The site on this target, an OmpH family outer membrane protein from Hymenobacteraceae, posed a problem of mixed chemistry. Its largely helical surface set aromatic and aliphatic side chains among glutamines and charges of both signs, so a binder had to cover greasy patches without stranding polar groups.

Target sequence: MLLLSLFLVSNLSQAQTPITQVHKAADKLTREMVSVLQLNEADAVQLYKYNRERFTKLATLQQQAAQLTQRQEDLKRSQLEQEYHERIFRILNAQQYVQYKRFKESRREFTQPTQVMASLGR

Starting design, a 94-residue minibinder: FKIIIYITAIQNIKENIKAIIRLRRKIRYLRRLLERLRREMEERREEGEEEGPEEQEERDEEAEAEIEEDIQQDEQLLKQYKQQLIINIIILLL

The two are predicted to dock like this:
């Protein structure tokens, strides 16, 4: 009885893994970006992929932060942000580029990414 | 002191080269966006009497100006990185 109860509790506690929450937050941002930028379906599919990759890399960087100097962490974050923006840039037209810049300035996912990742339950 | 100065100069050269490459790529993409926007604006003018609302033309002009400004800012920053690169190379020659 006790062993079965411990097994069931252990299995239930794994229902919300950190990666599941990371992808959920990335997908929420993607839906908002698709709406604001008026992306077609093909570009939206790409953006779902790019945002999941960005959030996953940010989560990995946060796990590594205790082993890094502040300078090393800032460099790694800058590199992953540059890679992300280059991928996004390739799918945008001129109007979408302008809207993307304005969207980024208003969103904590871009202005305060470390704080957003910390709030995901880390 | 002399070894520290050289190590610092080498690190600065590496970072400047990375920055130059990134800026050149960004400027290239911005120029392609600008060319596409201007072509679309010209095509709308050639269709003239059936052109969309005045609001679309205003949005196009605002986007053109913003992209032009971003290109000019990036070109100025690129010039600054190239000047820093030269300075650090001169330091290594001394």
């Amino acid at each position: 009885m006790l062993l079965l109860s411990l097994f069931l509790v252990s299995n239930l506690s794994q229902a919300q893994t950190p990666i599941t929450q990371v992808h959920k937050a990335a997908d929420k941002l993607t839906r908002e970006m698709v709406s604001v930028l008026q992306l077609n379906e093909a570009d939206a599919v790409q953006l779902y992929k790019y945002n999941r990759e960005r959030f996953t890399k940010l989560a990995t960087l946060q796990q590594q932060a205790a082993q890094l100097t502040q300078r090393q962490e800032d460099l790694k974050r800058s590199q992953l942000e540059q890679e992300y923006h280059e991928r996004i840039f390739r799918i945008l037209n001129a109007q979408q580029y302008v809207q993307y810049k304005r969207f980024k300035e208003s969103r904590r996912e871009f202005t305060q990414p470390t704080q957003v990742m910390a709030s995901l339950g880390r | 002191f002399k070894i520290i100065i050289y190590i610092t100069a080498i690190q600065n050269i590496k970072e400047n080269i990375k920055a130059i490459i990134r800026l050149r790529r960004k400027i290239r993409y911005l120029r392609r966006l600008l060319e596409r926007l201007r072509r679309e604006m010209e095509e709308r003018r050639e269709e003239g009497e059936e052109e969309g609302p005045e609001e679309q033309e205003e949005r196009d002009e605002e986007a053109e100006a913003e992209i032009e400004e971003d290109i000019q800012q990036d070109e100025q920053l690129l010039k600054q990185y190239k000047q820093q690169l030269i300075i650090n190379i001169i330091i290594l020659l001394l």

All structures and binding effects here were computed rather than measured, and they could be mistaken. Each mutant was made from the best design so far, called the reference, and compared with it. Mutations always refer to the binder, which met the target through helices 1 and 2.

## Mutant 1: L33F/A63L

In silico, the affinity of L33F/A63L fell far below that of the reference. L33, on helix 1, had rested against target N93, A94 and Y97, while A63, on helix 2, had grazed target A94, Q95 and V98. The mutant could not be placed reliably on the target. Two larger side chains near target A94 may have crowded the interface, but neither was tested alone.

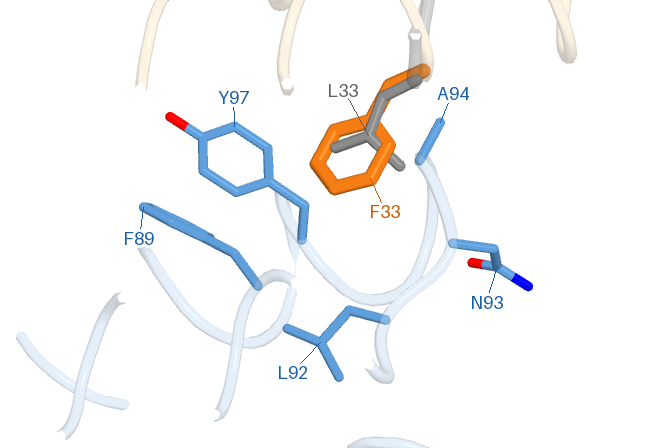
L33F beside target F89, L92, N93, A94 and Y97, with the old side chain gray, the new one orange and target residues blue. In every panel, a dashed line is a polar contact in that particular model; the description keeps to bonds found in a majority of the models.

## Mutant 2: I67A

When I67A was applied, predicted binding dropped sharply. I67, on helix 2, had covered target A94 and Y97, and with alanine no dependable binding geometry emerged. This single mutation suggested that the patch needed hydrophobic bulk that a methyl group could not supply.

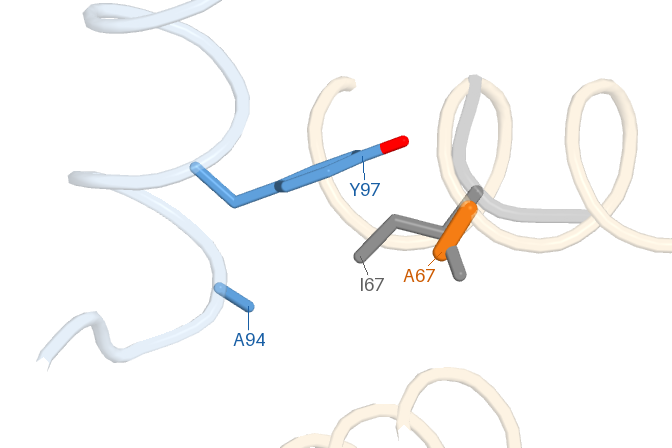
I67A with target A94 and Y97.

## Mutant 3: L30I/L37N/E66T

Modelled binding after L30I/L37N/E66T was much weaker. On helix 1, I30 still met target Y97, N37 still met target A94, and Y29 gained contact with target R90. On helix 2, T66 stayed against target V98 but lost the glutamate's salt bridges to target K101 and R102. Losing that charge pairing was a plausible cause, though a polar amide at 37 or altered branching at 30 could also have contributed.

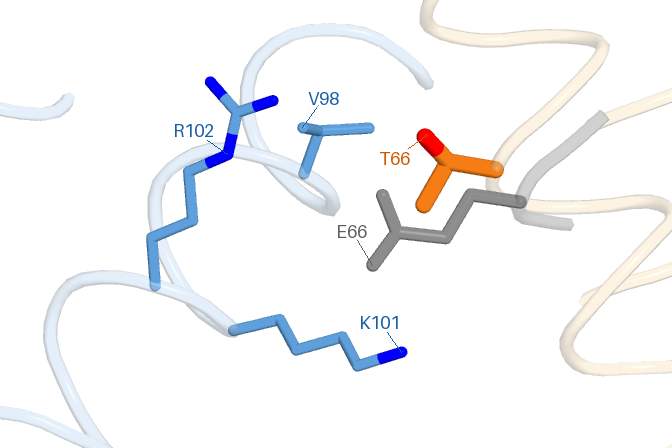
E66T with target V98, K101 and R102.

## Mutant 4: Q84S

Q84S was predicted to preserve the reference's affinity. Neither glutamine nor serine at this helix 2 position made lasting contact with the target, which probably explained the tolerance.

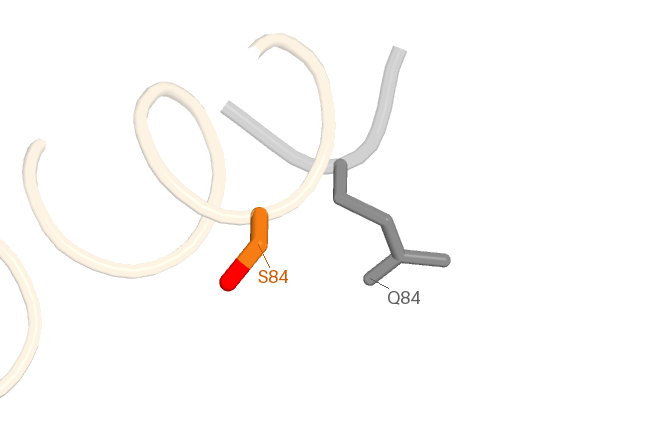
Q84S, with no target residue near enough to draw.

## Mutant 5: R36N/D60T/E66L

The computed affinity of R36N/D60T/E66L declined relative to the reference. R36N, on helix 1, removed a glancing contact with target L92. On helix 2, D60T gave up a hydrogen bond to target Q95, and the backbone of binder R59 lost its bond to the same residue. L66, like threonine before it, touched target V98 but could not pair with target K101 or R102. Both results pointed toward an acid at 66, although neither isolated it.

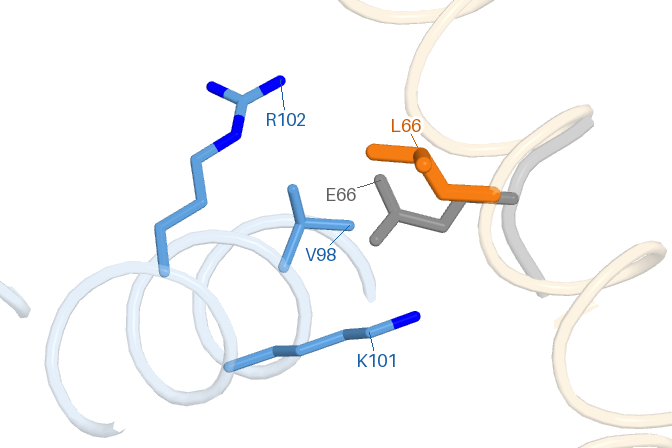
E66L with target V98, K101 and R102.

## Mutant 6: K18M/Y29F

With K18M/Y29F, predicted binding went up, and this mutant became the reference. Both positions lay on helix 1. Y29 had leaned on target F89, whereas F29 reached both F89 and Y97, perhaps because a ring without a hydroxyl settled more easily into this aromatic patch. Neither lysine nor methionine at 18 engaged the target steadily, but nearby binder E15 gained a salt bridge to target R71. The benefit could not be assigned to either mutation alone.

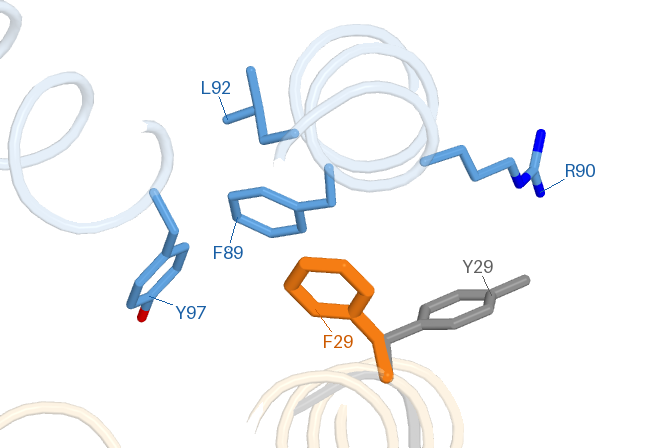
Y29F among target F89, R90, L92 and Y97.

## Mutant 7: L37V/R59D

Binding after L37V/R59D was predicted to be weaker. V37 remained against target A94, D59 kept the backbone hydrogen bond to target Q95, and binder E62 even gained a salt bridge to target R102. The contacts therefore did not explain the decline. Valine's shorter reach and poorer helix propensity were possible causes, as was the charge reversal at 59.

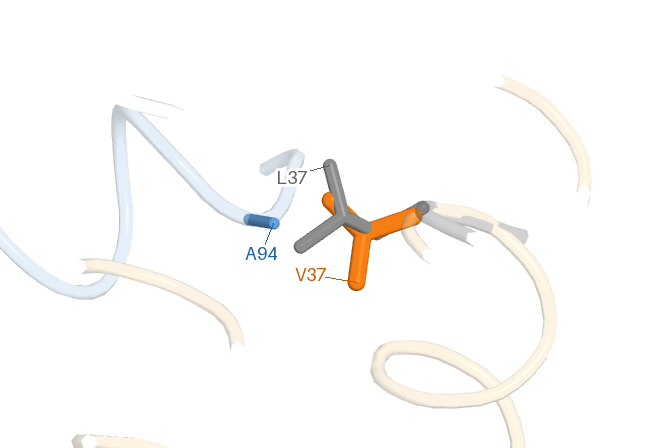
L37V next to target A94.

## Mutant 8: R59Q

R59Q was expected to leave affinity about where the reference had it. This helix 2 residue bonded to target Q95 through its backbone, and glutamine did the same, so the arginine's charge appeared dispensable. The mutation was not kept.

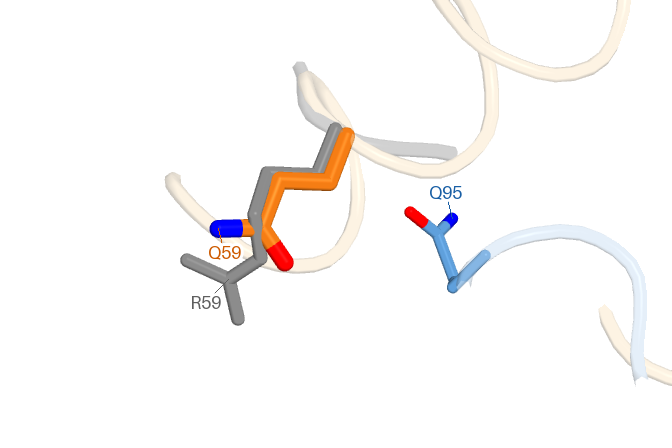
R59Q next to target Q95.

## Mutant 9: R22F

In silico, R22F improved affinity, and it joined K18M/Y29F in the reference. R22, on helix 1, had lain against target Q82 and hydrogen-bonded to it. Phenylalanine surrendered that bond but covered both Q82 and E86 of the target, while binder M18 came into contact with target L75 and Q79. A broad, rigid ring apparently suited this stretch better than a flexible cation, since even polar side chains offer methylene groups to cover.

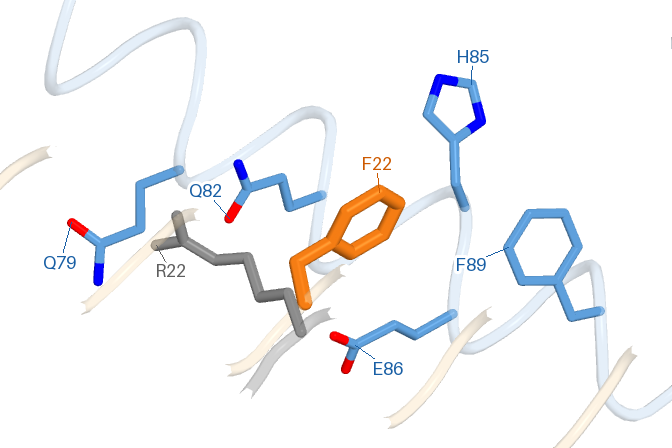
R22F with target Q79, Q82, H85, E86 and F89.

## Mutant 10: E35R/E75K

When E35R/E75K was applied, computed binding stayed flat. Binder positions 35, on helix 1, and 75, on helix 2, had no persistent target partner before or after. Two charge reversals thus seemed to matter little outside the interface, and neither was carried forward.

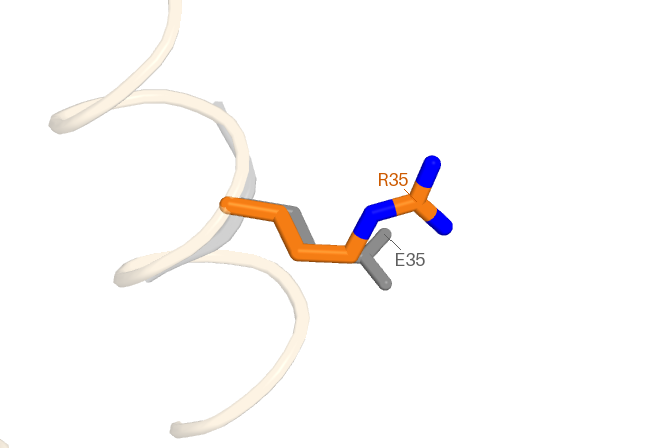
E35R, with no target residue within drawing range.

## Mutant 11: R59Q

Modelled binding after R59Q, now on the reference containing F22, was again about the same. The backbone hydrogen bond to target Q95 survived once more, supporting the view that it did not depend on arginine. The reference retained R59.

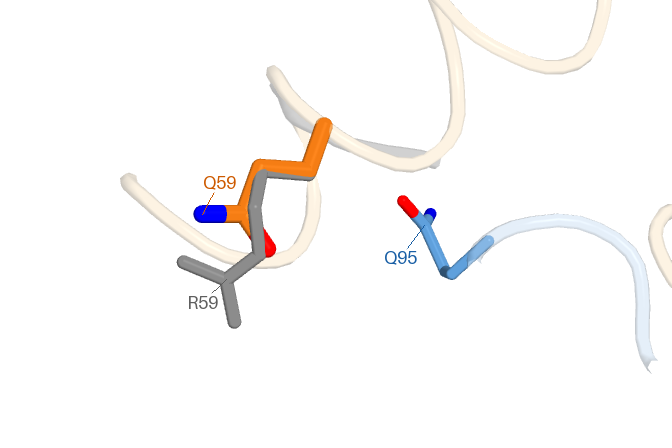
R59Q and target Q95.

## Mutant 12: M18V/K26R

M18V/K26R was predicted to reduce affinity relative to the reference. On helix 1, M18 had stretched to target L75 and Q79, whereas valine held no contact. Lysine and arginine at 26 both lay along target F89. Lost reach at 18 was the likelier explanation, although K26R could not be excluded.

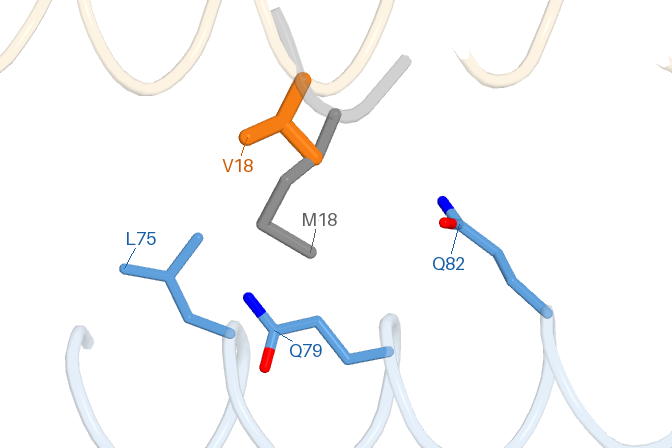
M18V with target L75, Q79 and Q82.

## Mutant 13: E15D/L33A/A65R

The computed affinity of E15D/L33A/A65R was on par with the reference, which stayed in place. D15, on helix 1, preserved the salt bridge to target R71 and the contact with target L75. A33 touched only target A94, giving up N93 and Y97, and position 65, on helix 2, remained uninvolved. Meanwhile binder F22 reached target H85, and binder E62 paired with target R102. Either leucine's extra contacts were modest in value or these gains offset their loss.

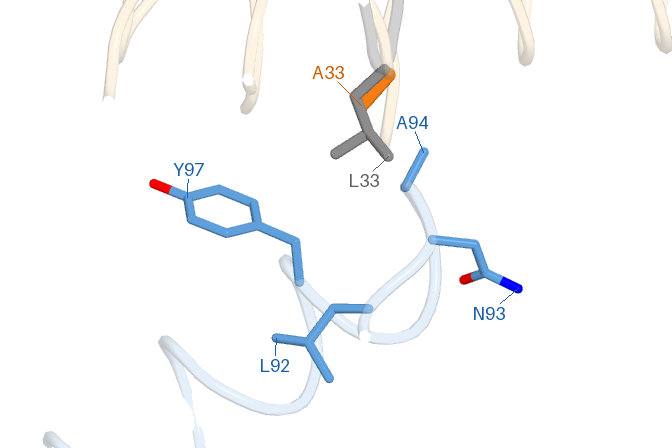
L33A with target L92, N93, A94 and Y97.

## Mutant 14: K26Y/L33T

With K26Y/L33T, predicted binding went down steeply. K26 had flanked target F89 and L33 had spanned target N93, A94 and Y97, but the mutant yielded no trustworthy complex. Because alanine had been tolerated at 33, reduced size alone was an unlikely reason. Threonine's polar, β-branched side chain may have fitted badly, or tyrosine at 26 may have crowded the aromatic patch.

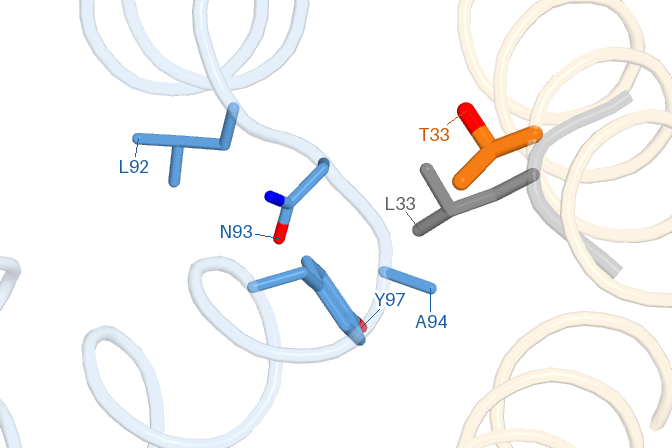
L33T with target L92, N93, A94 and Y97.

## Mutant 15: R25K

Binding after R25K was predicted to be essentially unchanged. Lysine maintained the salt bridge from helix 1 to target E86, and binder F22 picked up target H85. Either cation seemed adequate, and the reference kept arginine.

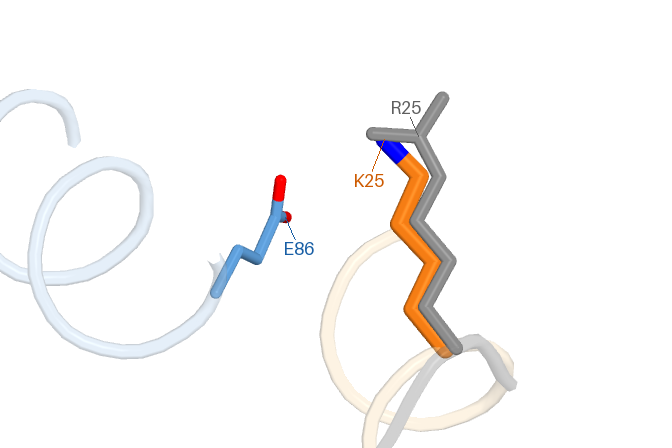
R25K opposite target E86.

## Mutant 16: Q11Y/A19N/E49G

Q11Y/A19N/E49G was predicted to enhance affinity, and it became the reference. Early in helix 1, Q11 had touched only target R71, whereas Y11 spread across R71, Q72 and L75 and hydrogen-bonded to Q72. A19 had been idle, but N19 hydrogen-bonded to target Q82, the partner that R22 once held. Loop position 49 stayed clear of the target. Binder F22 added target H85 and binder E62 paired with target R102, while binder M18 left target L75. The new interactions at 11 and 19 plausibly drove the gain, though their shares were not separated.

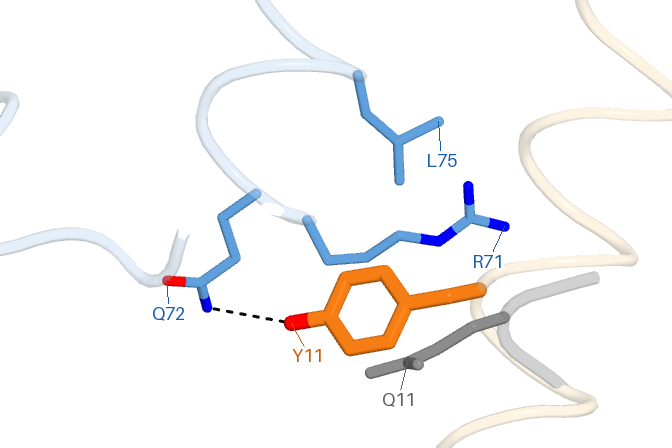
Q11Y with target R71, Q72 and L75.

## The final design

Mutant 16 was the best design overall, carrying Q11Y/K18M/A19N/R22F/Y29F/E49G. Its interface was modelled with confidence, and its predicted binding far exceeded that of the starting design.

Final sequence: FKIIIYITAIYNIKENIMNIIFLRRKIRFLRRLLERLRREMEERREEGGEEGPEEQEERDEEAEAEIEEDIQQDEQLLKQYKQQLIINIIILLL

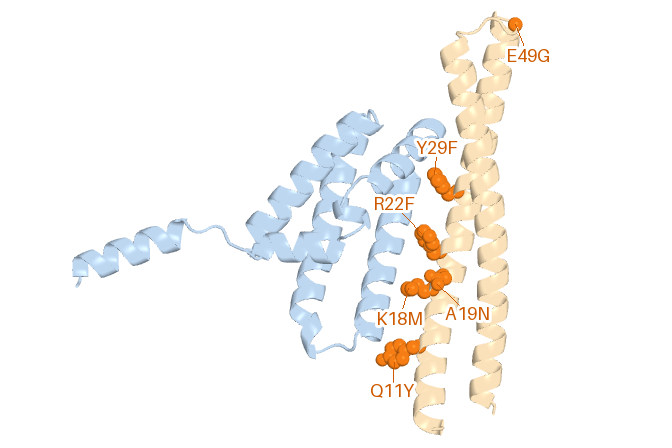
The whole final complex, with the target pale blue, the binder pale orange and side chains that differ from the start as orange spheres.

## What the target wanted

The predictions favored a hydrophobic core over target F89, A94 and Y97, supplied by binder F29, L30, L33, L37 and I67. Bulk at 67 had the clearest support, while 33 accepted alanine in one combination.

They also favored large side chains along helix 1. In the final model, Y11 covered target R71, Q72 and L75, M18 lay against target S78, Q79 and Q82, and F22 met target Q82, H85 and F89. The benefit at 22 was shown by a single mutation.

Around these, the preferred designs matched the target's polar groups: an acid at binder 15 for target R71, a cation at 25 for target E86, and acids at 62, 66 and 70 for target K101 and R102. Binder N12, N19, D60 and D70 hydrogen-bonded to target R71, Q82, Q95 and Y97, respectively.

The predictions argued most directly against truncating binder I67. With less certainty, because the mutations came in groups, they disfavored removing the acids at 60 and 66, shortening M18 or L37, enlarging 33 and 63 together, and combining tyrosine at 26 with threonine at 33.